Reshaping an antibody against a Psychromonas N-acetyltransferase

The starting design is an antibody Fv, modelled against an N-acetyltransferase from Psychromonas, mainly along one helix. The target sequence may cover just one domain of the protein.

Target: MLQLLKAKAYELKKLADFYAVCGYGGTFNSDDTVFYILQDNKLCAVVRIASEQGIPVLRGMQVLPHLRGQHIGKELLKYMMSKLSPNQLPCYCLPHSHLINFYGEAGFVIAEPSNTPEFLIKRKQSYLQQGLKIELMVKN

Starting design: VH: QVQLQESGPGLVEPSGTLSLTCAVSGGSSSNYFLATWVRQTPGTGLEWIGEIYSNGITNYNPSLKSRVTISVDKSKNQFSLKLSSVIAADTAAYYCAREELFSENGLYWGQGTLVTVSS VL: DIQMTQSPSSLSASVGDRVSITCRASQNIYSYLNWYQQKPGKAPKLLINAATNRQSGVPSRVSGSGSGTDFTLTISSLQSEDFATYYCQQDYSKSRTFGQGTKVEIK

Numbering is sequential along each chain, and binder residues are marked VH or VL. All structures and changes in binding here come from computation, not measurement.

VH Tyr53, Asn55, Leu101 and Phe102 gather around the target's Asp17 to Val21, while VH Tyr32 reaches Val21, Leu64 and His66. VL meets the earlier part of the helix, at Tyr10, Leu12 and Lys13. Each variant is compared with the template, the best design up to that point.

True or false: VL Tyr32Leu strengthens binding? True, predicted binding improves. This CDR-L1 tyrosine rests against the target's Leu12 and Lys13, whereas leucine only grazes Lys13. With less contact giving a better result, the site may simply suit a smaller side chain. This variant becomes the template.

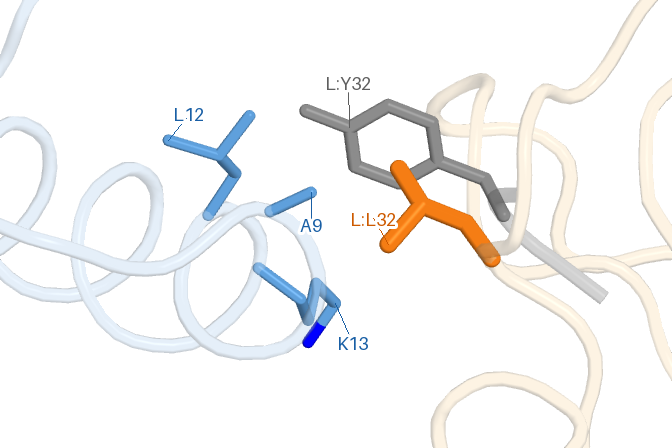
VL Tyr32Leu beside the target's Ala9, Leu12 and Lys13, with the old side chain gray, the new one orange and target residues blue. These views use one predicted model apiece and draw its polar contacts as dashes; the text follows the consensus of the predictions, so the two can differ.

Should VH Phe102Leu be considered a gain-of-binding variant? No, it is predicted to lose a great deal. At the tip of CDR-H3, phenylalanine lies against the target's Asp17, Phe18, Val21, Leu43 and Leu64, a mostly hydrophobic patch. Leucine is also nonpolar, but this variant cannot be placed reliably on the target, so the cause is uncertain. The template stands.

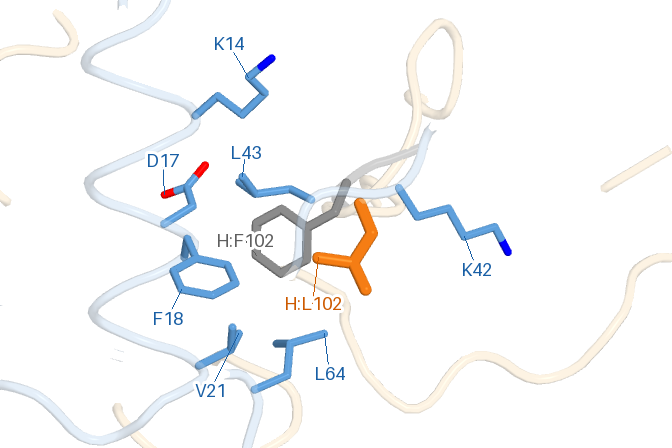
VH Phe102Leu with the target's Phe18, Val21, Leu43 and Leu64.

Where does VH Ser103Glu with VL Tyr30Gln land relative to the template? Above it, by prediction. The CDR-H3 serine has no steady partner, while glutamate forms a salt bridge with the target's Lys42. In CDR-L1, glutamine only brushes the target's Leu12 and Ser30, where tyrosine leaned on Ser30. VH Phe102 also trades its Leu64 contact for Lys14. The charge pair is a plausible explanation, though neither replacement is tested alone. Both enter the template.

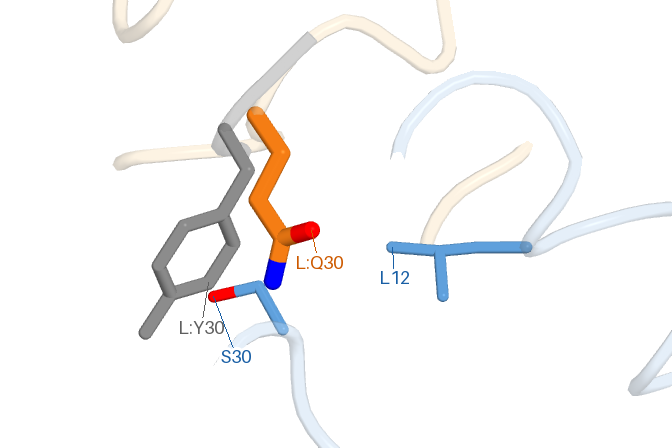
VL Tyr30Gln near the target's Leu12 and Ser30.

Could VL Leu32Phe boost binding? No, it is expected to reduce it. Leucine by now touches the target's Leu12, and phenylalanine adds Lys13. VL Gln30 gains hydrogen bonds to Ser30, but VH Tyr32 loses its contact with Pro65 and its bond to the His66 backbone, and VH Phe102 leaves Lys14. Both aromatics have now trailed leucine, suggesting that a ring fits poorly here. Leucine stays.

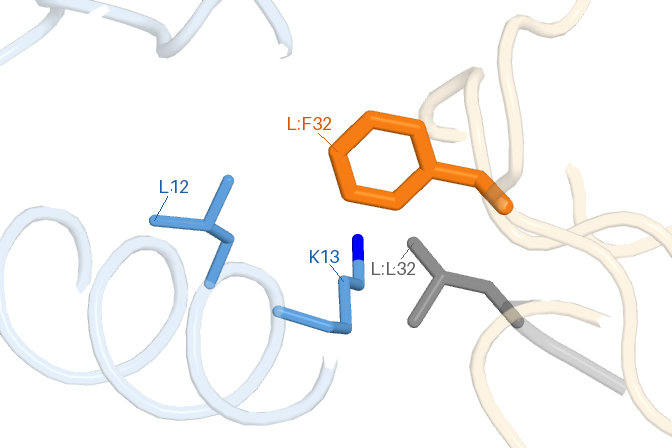
VL Leu32Phe against the target's Leu12 and Lys13.

Does VH Ser29Thr with VL Thr52Asn give better affinity than the template has? No, predicted affinity is about equal. These positions, in CDR-H1 and CDR-L2, make no consistent target contact before or after. Exchanging small polar residues there probably gives the interface little to respond to, and neither is kept.

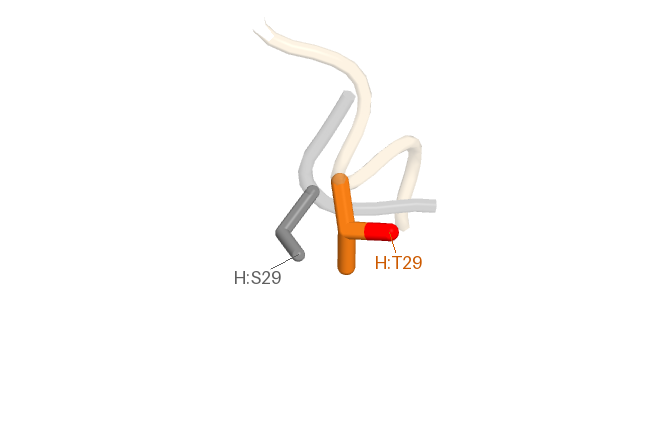
VH Ser29Thr, with no target residue close enough to be drawn.

How does VL Arg96Glu affect the bound state? Its computed stability is essentially unaltered. The CDR-L3 arginine sits near the target's Lys13, positive beside positive, so reversing the charge might seem helpful. Yet glutamate only skims that lysine and forms no salt bridge, which may be why nothing is gained. Arginine remains.

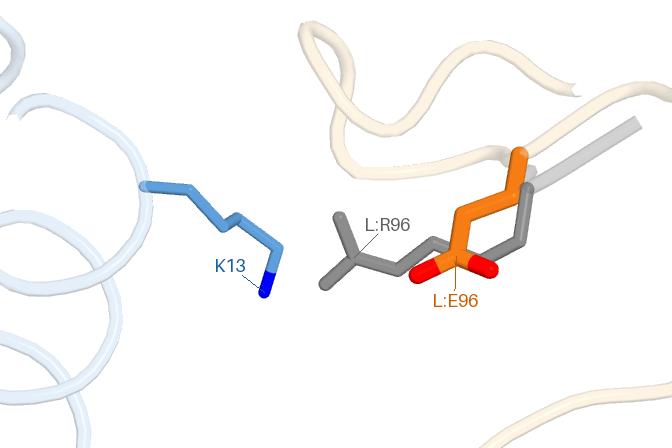
VL Arg96Glu near the target's Lys13.

True or false: VH Leu101Tyr with VH Phe102Leu strengthens binding? False, predicted binding is far weaker. In the template, Leu101 touches the target's Asp17, and Phe102 spans Lys14, Asp17, Phe18, Val21 and Leu43. Moving the aromatic ring one place along CDR-H3 leaves no dependable model of the complex, so the blame cannot be divided. The pair is dropped.

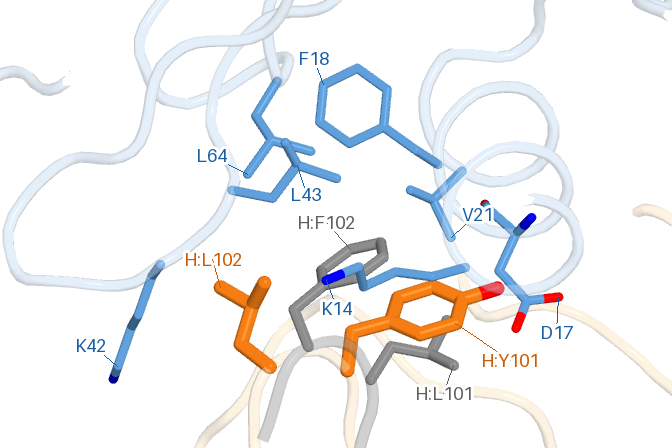
VH Leu101Tyr and Phe102Leu laid onto the earlier design's pose, with the target's Asp17, Phe18, Val21 and Leu43.

Should VH Glu99Arg with VL Asn53His count as a gain-of-binding variant? No, it loses binding in the prediction. The CDR-H3 glutamate lies near the target's Asp17, another acid, but arginine finds no lasting partner in its place. In CDR-L2, histidine reaches Tyr10, which asparagine did not, while VH Phe102 loses Lys14. Removing a like-charge pair evidently does not guarantee a gain, and the template is unchanged.

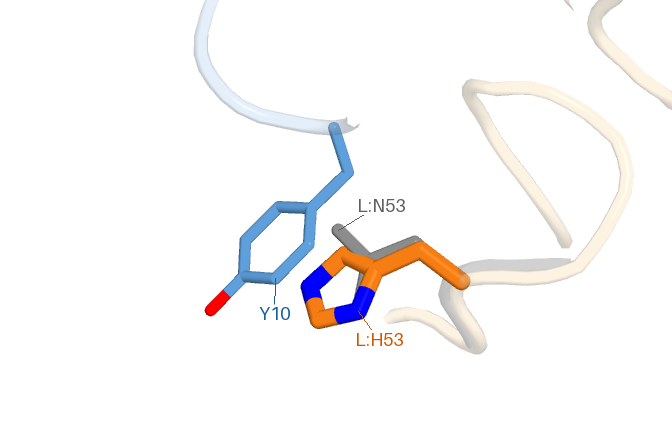
VL Asn53His by the target's Tyr10, with the old binder laid onto the new pose.

Where does VH Tyr32Phe with VH Leu34Gly land against the template? Far below it, in the prediction. In CDR-H1, Tyr32 contacts the target's Val21, Leu64, Pro65 and His66, and hydrogen-bonds to the last, while Leu34 just reaches Lys13 and Asp17. The variant has no trustworthy bound position. Losing the tyrosine hydroxyl could matter, as could a glycine that loosens the loop. Neither is kept.

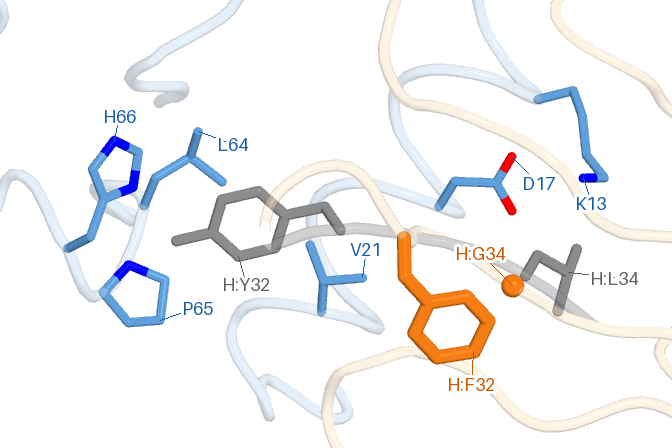
VH Tyr32Phe and Leu34Gly laid onto the earlier design's pose, with the target's Asp17, Val21, Leu64 and His66.

Could VL Asn53His alone boost binding? No, binding is expected to stay level. Histidine again sets its ring against the target's Tyr10, where asparagine had no steady contact, but this brings no clear benefit and is not adopted. The result does point to VH Glu99Arg as the likely liability in the earlier pair.

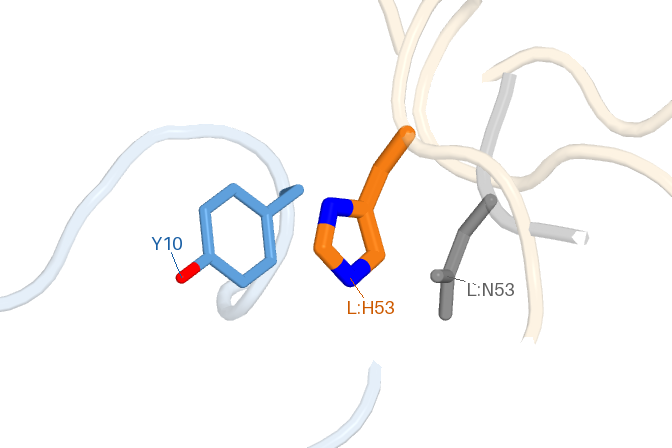
VL Asn53His next to the target's Tyr10.

Does VH Phe102Leu with VL Asn53His give better affinity than the template has? Yes, predicted affinity is better. Histidine meets the target's Tyr10 as before. Leucine gives up phenylalanine's contacts with Lys14, Asp17 and Val21, keeps Phe18 and Leu43, and adds Leu64 and a backbone-to-backbone hydrogen bond with Leu43, on a target strand. VH Glu103 and Glu104 gain backbone hydrogen bonds to Lys14. VH Tyr32 picks up Phe18 while losing Pro65 and its bonds to His66.

The smaller side chain may let CDR-H3 settle closer to the strand. Still, Phe102Leu fared badly twice in other company, and histidine alone was neutral, so the gain appears to depend on the combination and the surrounding sequence. Both join the template.

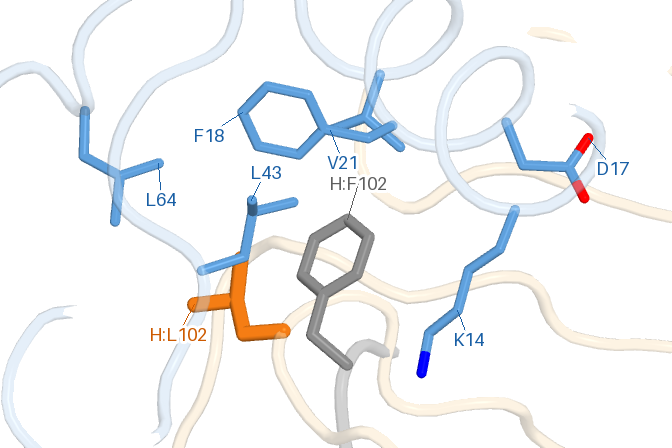
VH Phe102Leu among the target's Phe18, Leu43 and Leu64.

How would you characterise the impact of VH Leu101Val on the bound state? It is destabilised, as modelled. Leucine touches the target's Asp17, and valine adds Phe18 and Val21. Elsewhere, though, VH Tyr32 loses Phe18, and the backbone hydrogen bonds from VH Glu104 to Lys14 and VL Asp91 to Lys13 disappear. The shorter, beta-branched residue may shift the loop at its neighbours' expense. Leucine is retained.

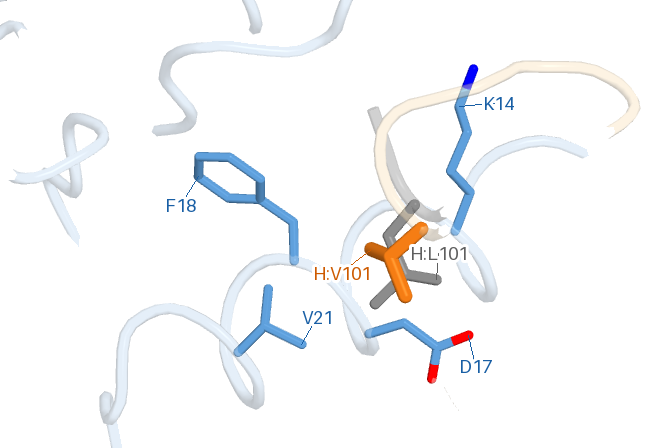
VH Leu101Val with the target's Lys14, Asp17, Phe18 and Val21.

True or false: VH Leu101Pro with VL Asp91His strengthens binding? False, computed binding falls sharply. Leu101 originally touches the target's Asp17, and Asp91 in CDR-L3 lies against Lys13 with a backbone hydrogen bond. The variant sits differently, with proline at Lys122 and Arg123 and histidine just reaching Glu118. Proline's rigid backbone or the loss of an acid beside Lys13 could each disfavor the original site. Both are discarded.

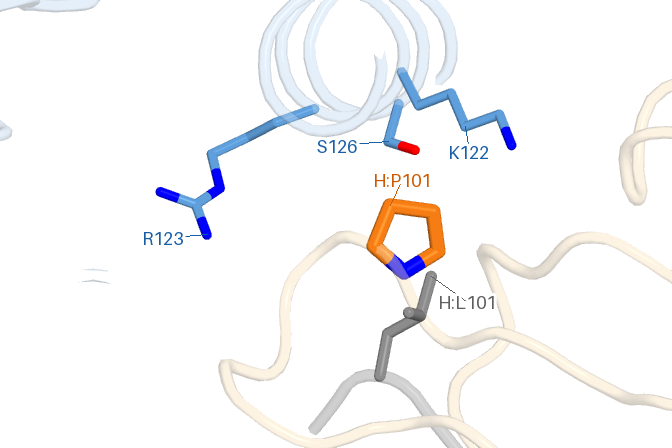
VH Leu101Pro near the target's Lys122, Arg123 and Ser126, with the old binder laid onto the new pose.

Should VH Asn31Arg with VH Tyr53Asn be considered a gain of binding? No, the predicted loss is large. Asn31 in CDR-H1 only brushes the target's Val21, but Tyr53 in CDR-H2 covers Asp17, Ala20 and Val21 and hydrogen-bonds to Asp17. No credible complex emerges for the variant. Asparagine is probably too short to do both of tyrosine's jobs, although the arginine may also contribute. The template holds.

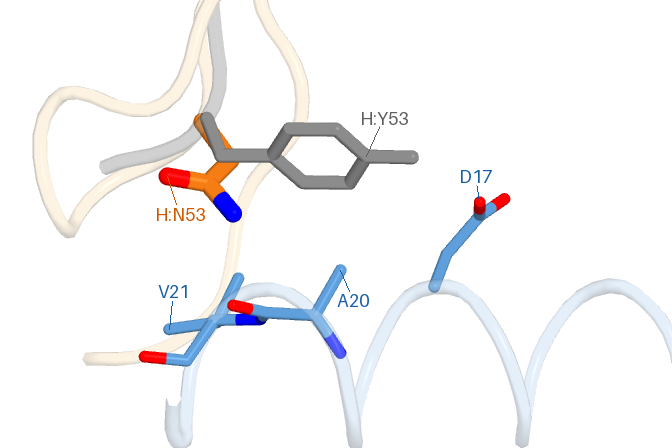
VH Tyr53Asn laid onto the earlier design's pose, with the target's Asp17, Ala20 and Val21.

Where does VH Leu34Trp with VH Asn55Tyr land relative to the template? Far below it, as computed. Leu34 grazes the target's Asp17, and tryptophan makes no steady contact. In CDR-H2, Asn55 hydrogen-bonds to the backbone of Ala20 and Val21. Tyrosine keeps contact with Val21, which VH Leu101 now touches too, but forfeits those bonds. That loss is a plausible cause, as is tryptophan's bulk, and neither replacement is carried forward.

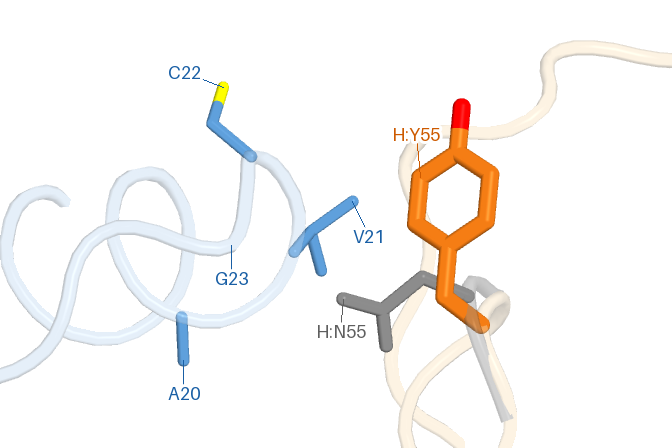
VH Asn55Tyr beside the target's Ala20, Val21, Cys22 and Gly23.

Could VH Tyr53Glu with VL Asp91Leu boost binding? No, it is expected to reduce it greatly, and the variant's placement is unreliable. Glutamate would put a negative charge where tyrosine bonds to the target's Asp17 and covers Ala20 and Val21. Leucine would remove the acid beside Lys13. Either mismatch could be responsible, and both are rejected.

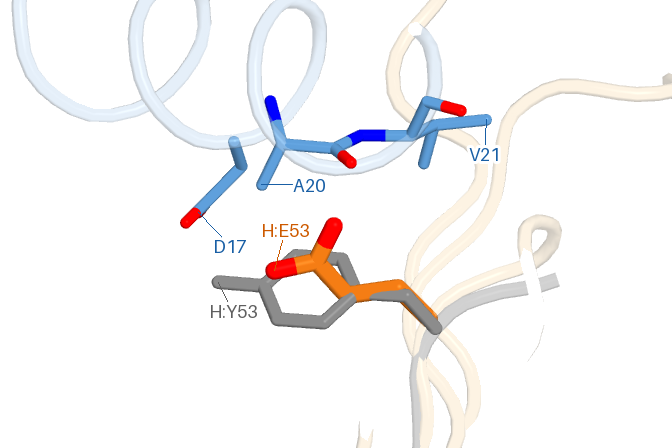
VH Tyr53Glu laid onto the earlier design's pose, with the target's Asp17, Ala20 and Val21.

The best design therefore carries VH Phe102Leu and Ser103Glu with VL Tyr30Gln, Tyr32Leu and Asn53His. It is predicted to bind far better than the start, with a confidently modelled interface.

Final design: VH: QVQLQESGPGLVEPSGTLSLTCAVSGGSSSNYFLATWVRQTPGTGLEWIGEIYSNGITNYNPSLKSRVTISVDKSKNQFSLKLSSVIAADTAAYYCAREELLEENGLYWGQGTLVTVSS VL: DIQMTQSPSSLSASVGDRVSITCRASQNIQSLLNWYQQKPGKAPKLLINAATHRQSGVPSRVSGSGSGTDFTLTISSLQSEDFATYYCQQDYSKSRTFGQGTKVEIK

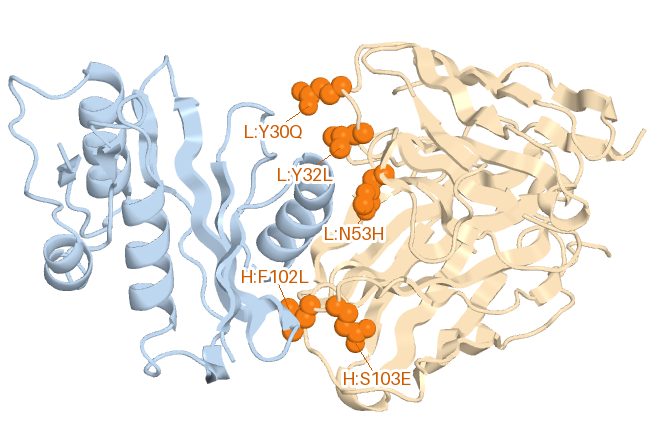
The whole final complex, with the target pale blue, the binder pale orange and side chains that differ from the start as orange spheres.

The predictions favor a binder that covers the target's helix from Tyr10 to Val21 and reaches the strand at Lys42 and Leu43. Around Asp17, Ala20 and Val21, they favor a hydrogen-bonding aromatic at VH 53 and a small amide at VH 55, although these were only replaced in pairs. The patch of Phe18, Leu43 and Leu64 suits nonpolar partners: the ring of VH Tyr32, and leucine at VH 102 when accompanied by VH Glu103, VL Gln30 and VL His53. Leucine is also preferred at VH 101 and VL 32.

The target's lysines are met by acids, VH Glu103 at Lys42 and VL Asp91 at Lys13. The predictions argue against aromatic bulk at VL 32, against trading backbone hydrogen bonds for extra nonpolar contact, and against reversing a charge just because a like charge is near. VL Arg96, despite neighbouring Lys13, ends up in a modelled salt bridge with the target's Asp17.